Designing a minibinder for a STAS domain protein

The target is a STAS domain-containing protein from Endozoicomonas. Its binding site is mostly helical, with nonpolar patches bordered by lysines and arginines.

Target sequence: MDYSTYQSNDCHVVELHDDFDSGTVNDIKGYFEGLIEDGAGDVLIDMSEMGEIDSSGVGALVFLYKRLRMNSRNLGLLGVNGQADELLTMLRISQAIKQYESIEEYLGKH

The starting binder, 77 residues long and the first reference: GFSEKDKKELKRLLKEHMEAPEEKAEEMSEEELEEYEDKIQEKILDLIYKYFGESDAESIKAEMKPLDEVIEELESQ

Structure prediction before any mutation:
Amino acid sequence: MDYSTYQSNDCHVVELHDDFDSGTVNDIKGYFEGLIEDGAGDVLIDMSEMGEIDSSGVGALVFLYKRLRMNSRNLGLLGVNGQADELLTMLRISQAIKQYESIEEYLGKH
Amino acid sequence: GFSEKDKKELKRLLKEHMEAPEEKAEEMSEEELEEYEDKIQEKILDLIYKYFGESDAESIKAEMKPLDEVIEELESQ
């Protein structure tokens, strides 16, 4: 799976560049586990250039969210639109996993 | 994995979240409604979390298929 990472103000940002589905999600799961175990600070998943998401991608987001929350860390989503917005809304996840238009919006509120 | 029981539970929770709040809103305060919605959302998240975090790659594909079926049913409505 093609993705990029960087840090900003102690926040970890993960930019997704491929579909986030059963064919790709396992490539990034290990990286998420590393963020949970060794990292501190909040995590942002940038979905603005992501392809489509399916149930496996949703599972990965929920997994990351609940594991981070165990240590009072937040998960936010950037640039959610189109098919991804429809799926996350349908599954009633949008209230728990907050969405932001940009990292600037996130940092302005945190 | 994601059993037939878990699939039925998820469908019920998603339908309750969509349909029940309006009926119960007539009998609930704003605080009670918020707590009710939060409770339902947490149950949904717990079900999804249950199958992803403990699965290997092949198990993830198999365990998420019942969730795909729920998604398809909701989209057809």

All structures and outcomes here come from computed predictions, not from binding measurements. Each step changes the binder and is compared with the reference, the best design so far. Three-letter residue names belong to the target unless marked as the binder's.

1. Histidine 17 in helix 1 packs and hydrogen-bonds with Arg92, while loop serine 55 bonds to Lys29 through backbone. What happens on changing histidine 17 to glutamine and serine 55 to glutamate? Prediction: The variant is expected to be a weaker binder. Its placement is uncertain, and either change could be responsible.

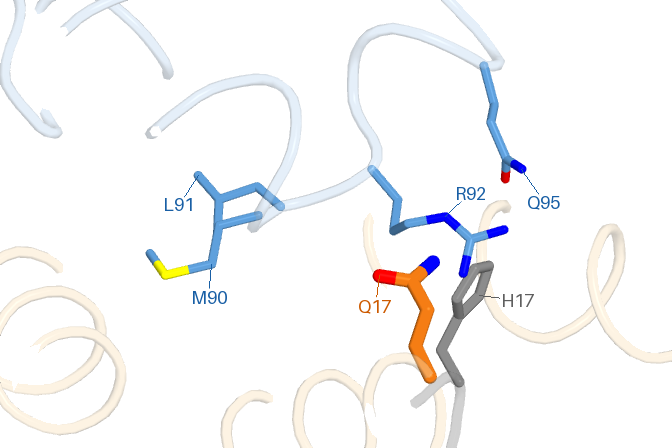
Histidine 17 to glutamine near Leu91, Arg92 and Gln95, with the old side chain gray, the new one orange and target residues blue. Throughout, dashed lines are the polar contacts of just the one model drawn; only those that persist from model to model count as bonds in the text.

2. Aspartate 46 in helix 3 forms a salt bridge with Lys66, and leucine 67 in helix 4 touches Ser55. What about aspartate 46 to tyrosine with leucine 67 to phenylalanine? Prediction: A large predicted loss, with no reliable bound arrangement. Removing the charge and adding bulk may both contribute.

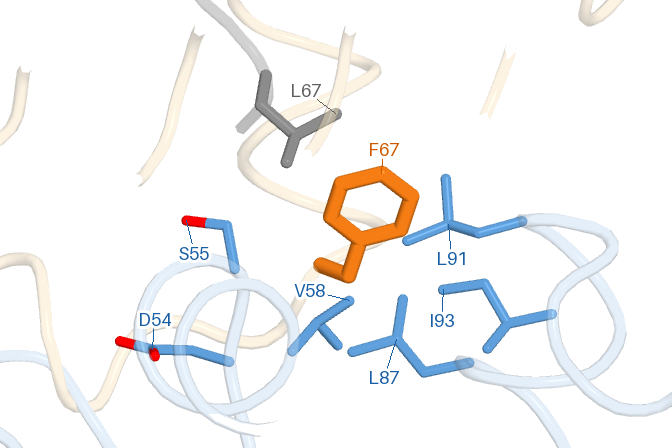
Leucine 67 to phenylalanine, overlaid on the reference pose near Ser55, Val58 and Leu91.

3. In helix 3, leucine 45 rests against Val62, Tyr65 and Ile93, and isoleucine 48 against Val62. How do leucine 45 to proline and isoleucine 48 to serine fare together? Prediction: Binding is far less likely, by the model, which cannot place the binder confidently. Proline probably disrupts the helix, and serine offers little nonpolar surface.

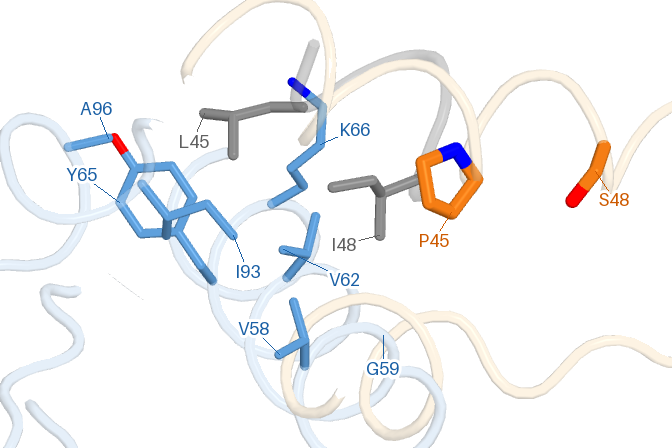
Leucine 45 to proline and isoleucine 48 to serine, overlaid on the reference pose near Val62, Tyr65 and Ile93.

4. Phenylalanine 52 in helix 3 nestles among Val25, Lys29, Gly59, Ala60 and Phe63, with a backbone hydrogen bond to Lys29. What does phenylalanine 52 to glutamine do? Prediction: It is predicted to impair binding, and the pose becomes uncertain. A flexible amide probably fills this pocket less well than a ring.

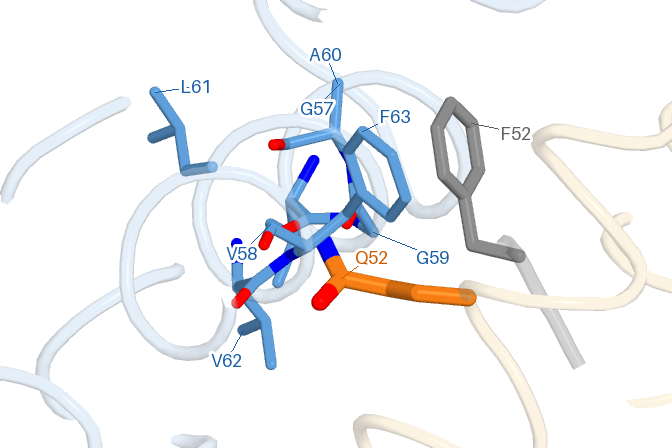
Phenylalanine 52 to glutamine, overlaid on the reference pose near Gly59, Ala60 and Phe63.

5. Tyrosine 49 in helix 3 lies against Phe63, Lys66 and Arg67, and serine 55 has its backbone bond to Lys29. What follows from tyrosine 49 to aspartate plus serine 55 to isoleucine? Prediction: The pair is expected to hurt greatly. No dependable pose emerges, and this step cannot separate their effects.

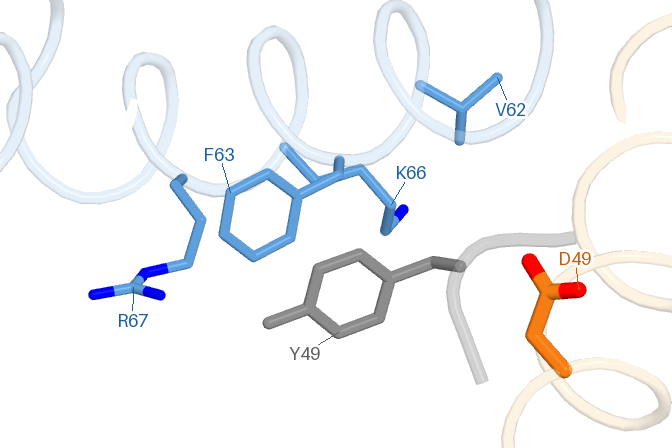
Tyrosine 49 to aspartate, overlaid on the reference pose near Phe63, Lys66 and Arg67.

6. In helix 3, glutamine 41 hydrogen-bonds to the Arg92 backbone and touches Gln95 and Ala96, while tyrosine 51 has no lasting target contact. What about glutamine 41 to leucine with tyrosine 51 to tryptophan? Prediction: This is expected to be a stronger binder and becomes the reference. The leucine packs against Arg92, Gln95 and Ala96, while the tryptophan makes no consistent contact. Binder His17 gains a bond to Gln95, binder Leu45 trades Ile93 for Ala96, and binder Leu67 reaches Leu91. Better nonpolar packing is plausible, but neither change is tested alone.

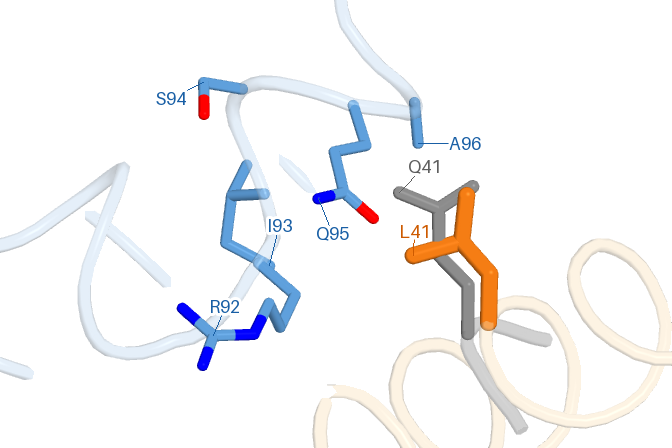
Glutamine 41 to leucine near Arg92, Gln95 and Ala96.

7. Methionine 64 in helix 4 lies over Ser55 and Ser56. What is the effect of methionine 64 to phenylalanine? Prediction: The change is expected to hurt. The new residue keeps both partners, adds Gly59 and forms a backbone bond with Ser55, but binder Leu45 loses Tyr65 and Ala96. The rigid ring may shift the binder's seating.

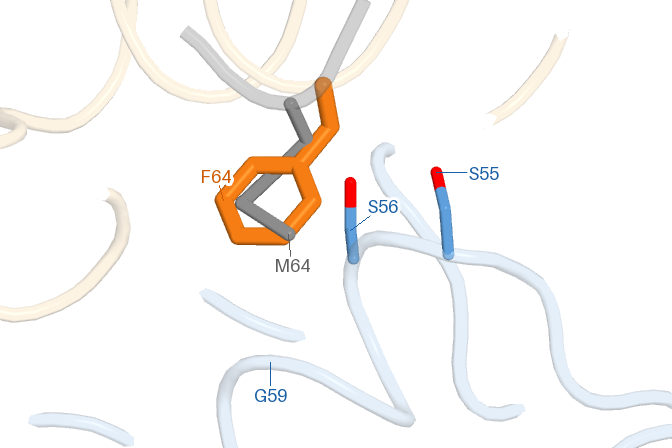
Methionine 64 to phenylalanine near Ser55, Ser56 and Gly59.

8. Leucine 67 now touches Ser55 and Leu91. How does leucine 67 to tyrosine compare? Prediction: Binding is less likely, by the model. Tyrosine keeps only Ser55, and although contacts appear elsewhere, binder Leu14, Leu41 and Leu45 each lose a partner. A ring may be too bulky here, consistent with step 2.

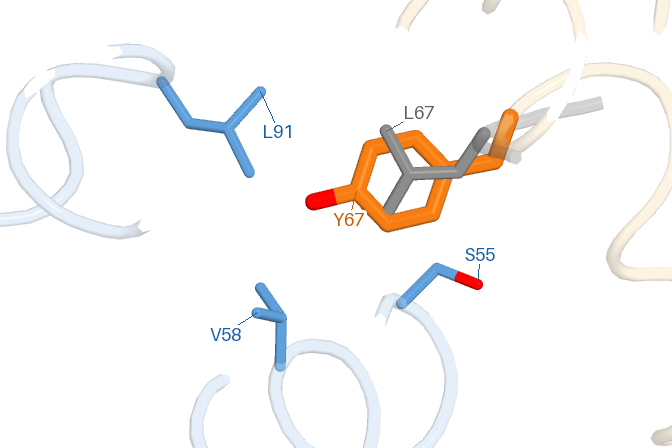
Leucine 67 to tyrosine near Ser55, Val58 and Leu91.

9. Leucine 14 in helix 1 contacts Leu91. What comes of leucine 14 to phenylalanine? Prediction: Expected binding is essentially unchanged, so the reference stays. Phenylalanine also meets Leu91, suggesting room for either nonpolar shape.

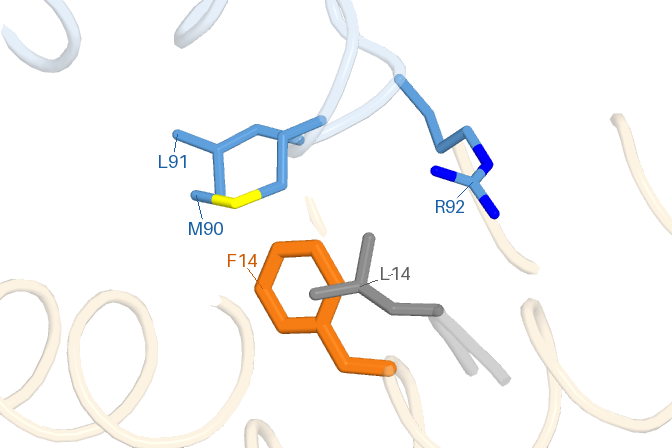
Leucine 14 to phenylalanine near Met90, Leu91 and Arg92.

10. Leucine 41 covers Arg92, Gln95 and Ala96, and neighboring glutamate 42 forms salt bridges with Lys66 and Arg69. What about leucine 41 to alanine with glutamate 42 to proline? Prediction: These are predicted to impair binding severely, leaving the pose in doubt. Lost packing, lost charge and a distorted helix could all contribute.

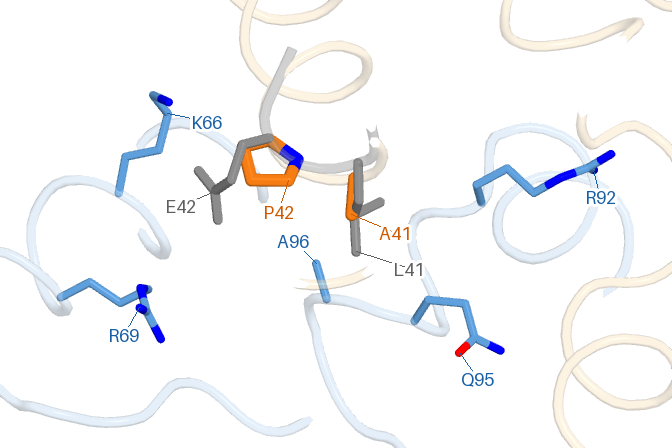
Leucine 41 to alanine and glutamate 42 to proline near Lys66, Arg69, Arg92 and Ala96.

11. Phenylalanine 52 still sits among Val25, Lys29, Gly59, Ala60 and Phe63. How does phenylalanine 52 to isoleucine fare? Prediction: A much weaker binder is expected, with no trustworthy placement. Being nonpolar seems insufficient, since a short, branched side chain probably cannot fill the ring's space.

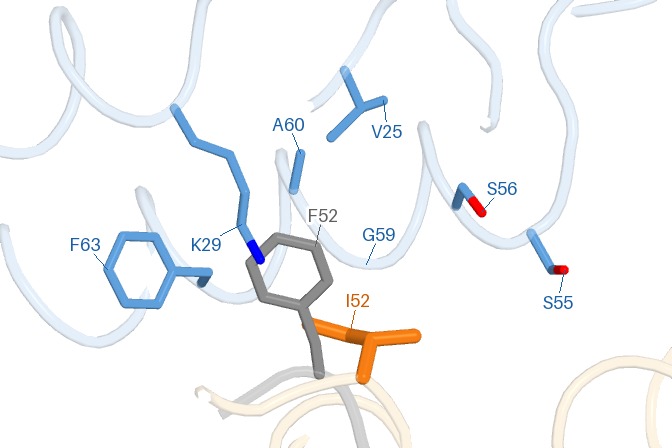
Phenylalanine 52 to isoleucine near Val25, Lys29, Gly59 and Phe63.

12. With the same pocket around it, what does phenylalanine 52 to tyrosine do? Prediction: It is predicted to improve binding and is carried forward. Tyrosine retains Lys29, Gly59, Ala60 and Phe63 but loses Val25, and binder Ser55 loses its bond to Lys29. The ring probably preserves the fit, though no new contact explains the gain.

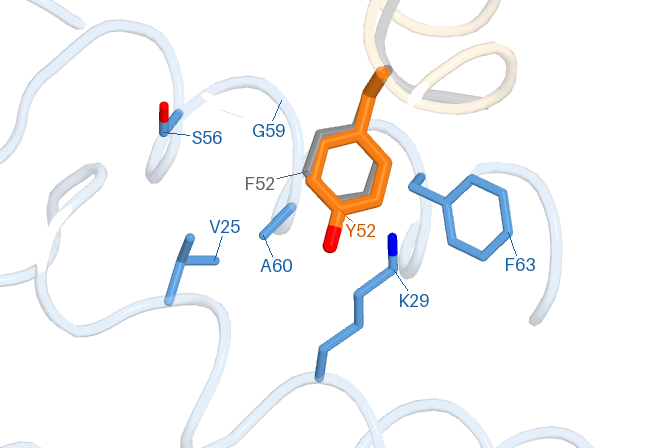
Phenylalanine 52 to tyrosine near Lys29, Gly59, Ala60 and Phe63.

13. Lysine 61 in helix 4 leans on Ser22. What happens with lysine 61 to leucine? Prediction: The result is a predicted loss. Leucine only grazes Ser22, and binder Met64 loses a backbone bond with Ser55, although the binder's loop gains contacts with Asn26 and Lys29. This polar edge may suit lysine better.

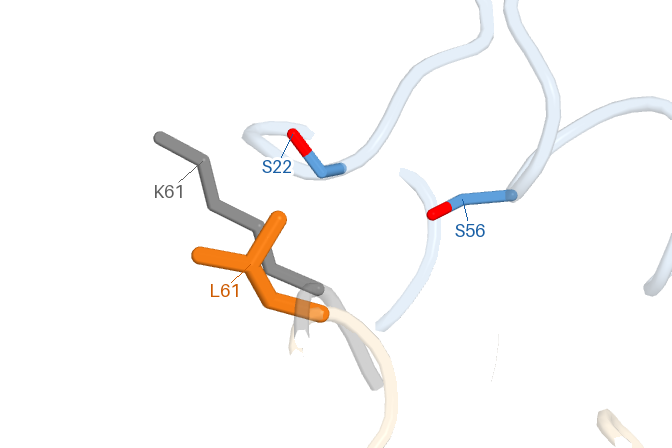
Lysine 61 to leucine near Ser22 and Ser56.

14. Glutamate 37 in helix 3 has no persistent target partner, while isoleucine 71 in helix 4 meets Leu87, Met90 and Leu91. What about glutamate 37 to aspartate with isoleucine 71 to leucine? Prediction: Together they are expected to hurt. The aspartate also lacks a partner, the leucine keeps only Leu91, and binder Ile44 and Leu45 lose packing. Isoleucine's shape may fit better, though the two changes are not separated.

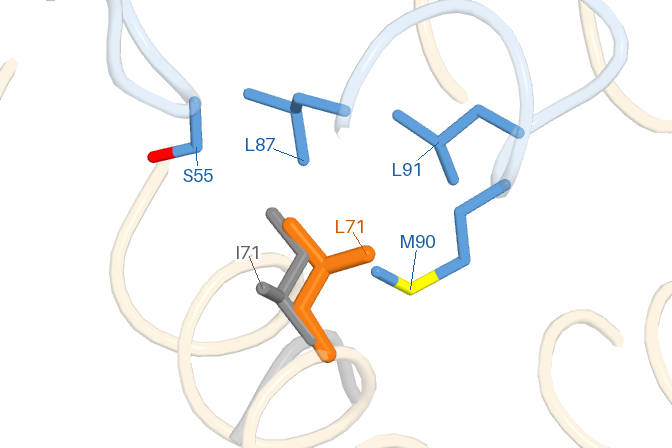
Isoleucine 71 to leucine near Leu87, Met90 and Leu91.

15. Tyrosine 49 rests on Phe63, Lys66 and Arg67. What does tyrosine 49 to aspartate do alone? Prediction: Binding is more likely, by the model, making this the new reference. Aspartate gives up Phe63, keeps Lys66 and forms a salt bridge with Arg67. That charge match probably outweighs the losses, which include binder Glu42's bridge to Lys66. This casts suspicion on the isoleucine in step 5, although the reference has since changed.

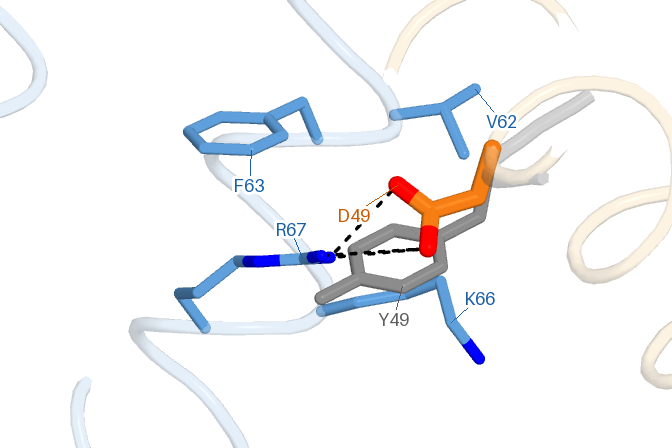
Tyrosine 49 to aspartate near Phe63, Lys66 and Arg67.

16. Aspartate 49 touches Lys66 and pairs with Arg67. How does aspartate 49 to glutamate compare? Prediction: The variant is expected to be a weaker binder. Glutamate bridges to both Lys66 and Arg67, and several contacts return elsewhere, while binder Ile48 loses Val58. The contacts do not readily explain the loss, but the longer side chain may be costlier to hold still.

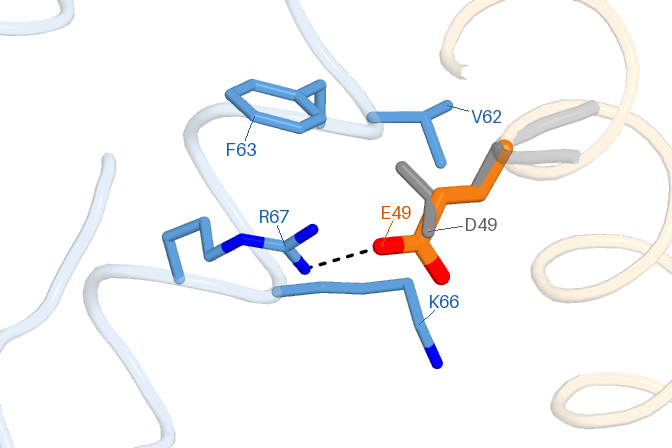
Aspartate 49 to glutamate near Lys66 and Arg67.

17. Aspartate 56, in the loop before helix 4, only brushes Asn26 and Lys29. What follows from aspartate 56 to glutamine? Prediction: A large predicted loss. Glutamine hydrogen-bonds to Lys29 and binder Trp51 reaches Ser55 and Ser56, but binder Tyr52 trades Lys29 for Val25, Ile48 loses Val58 and Ala57 loses Asn26. Aspartate may help shape the loop or provide favorable charge near Lys29.

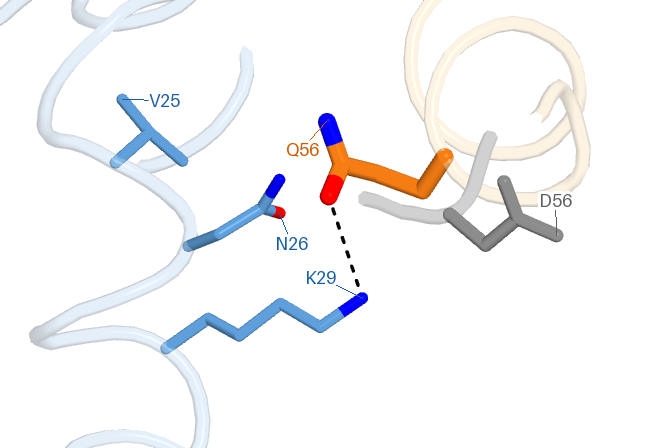
Aspartate 56 to glutamine near Val25, Asn26 and Lys29.

The best design comes from step 15 and carries glutamine 41 to leucine, tyrosine 49 to aspartate, tyrosine 51 to tryptophan and phenylalanine 52 to tyrosine. It is expected to be a much stronger binder than the start, and its interface is modelled with confidence.

Final sequence: GFSEKDKKELKRLLKEHMEAPEEKAEEMSEEELEEYEDKILEKILDLIDKWYGESDAESIKAEMKPLDEVIEELESQ

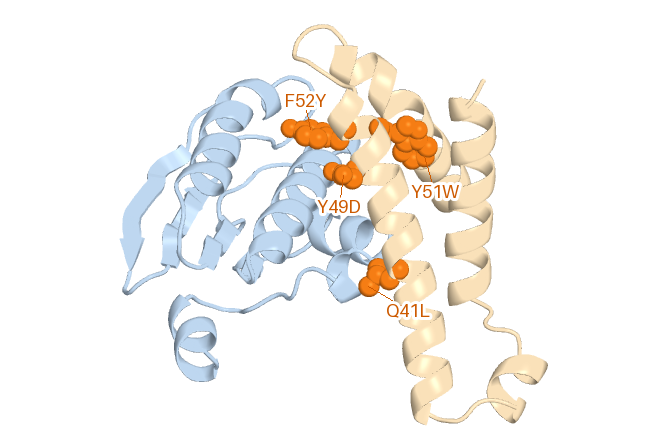
The final complex, with the target pale blue, the binder pale orange and side chains that differ from the start as orange spheres.

The predictions favor a binder whose helices 3 and 4 carry the interface. Aliphatic side chains at binder positions 41, 45 and 48 cover the surface from Ala96 to Val62, while binder Met64, Leu67 and Ile71 span Ser55 to Leu91. Binder position 52 needs an aromatic ring beside Gly59 and Phe63, preferably tyrosine. Acidic residues at binder positions 42, 46 and 49 meet Arg69, Lys66 and Arg67, with aspartate preferred at 49. On the binder, the predictions also favor keeping Asp56 and Lys61, and avoiding prolines in helix 3 and rings at positions 64 and 67.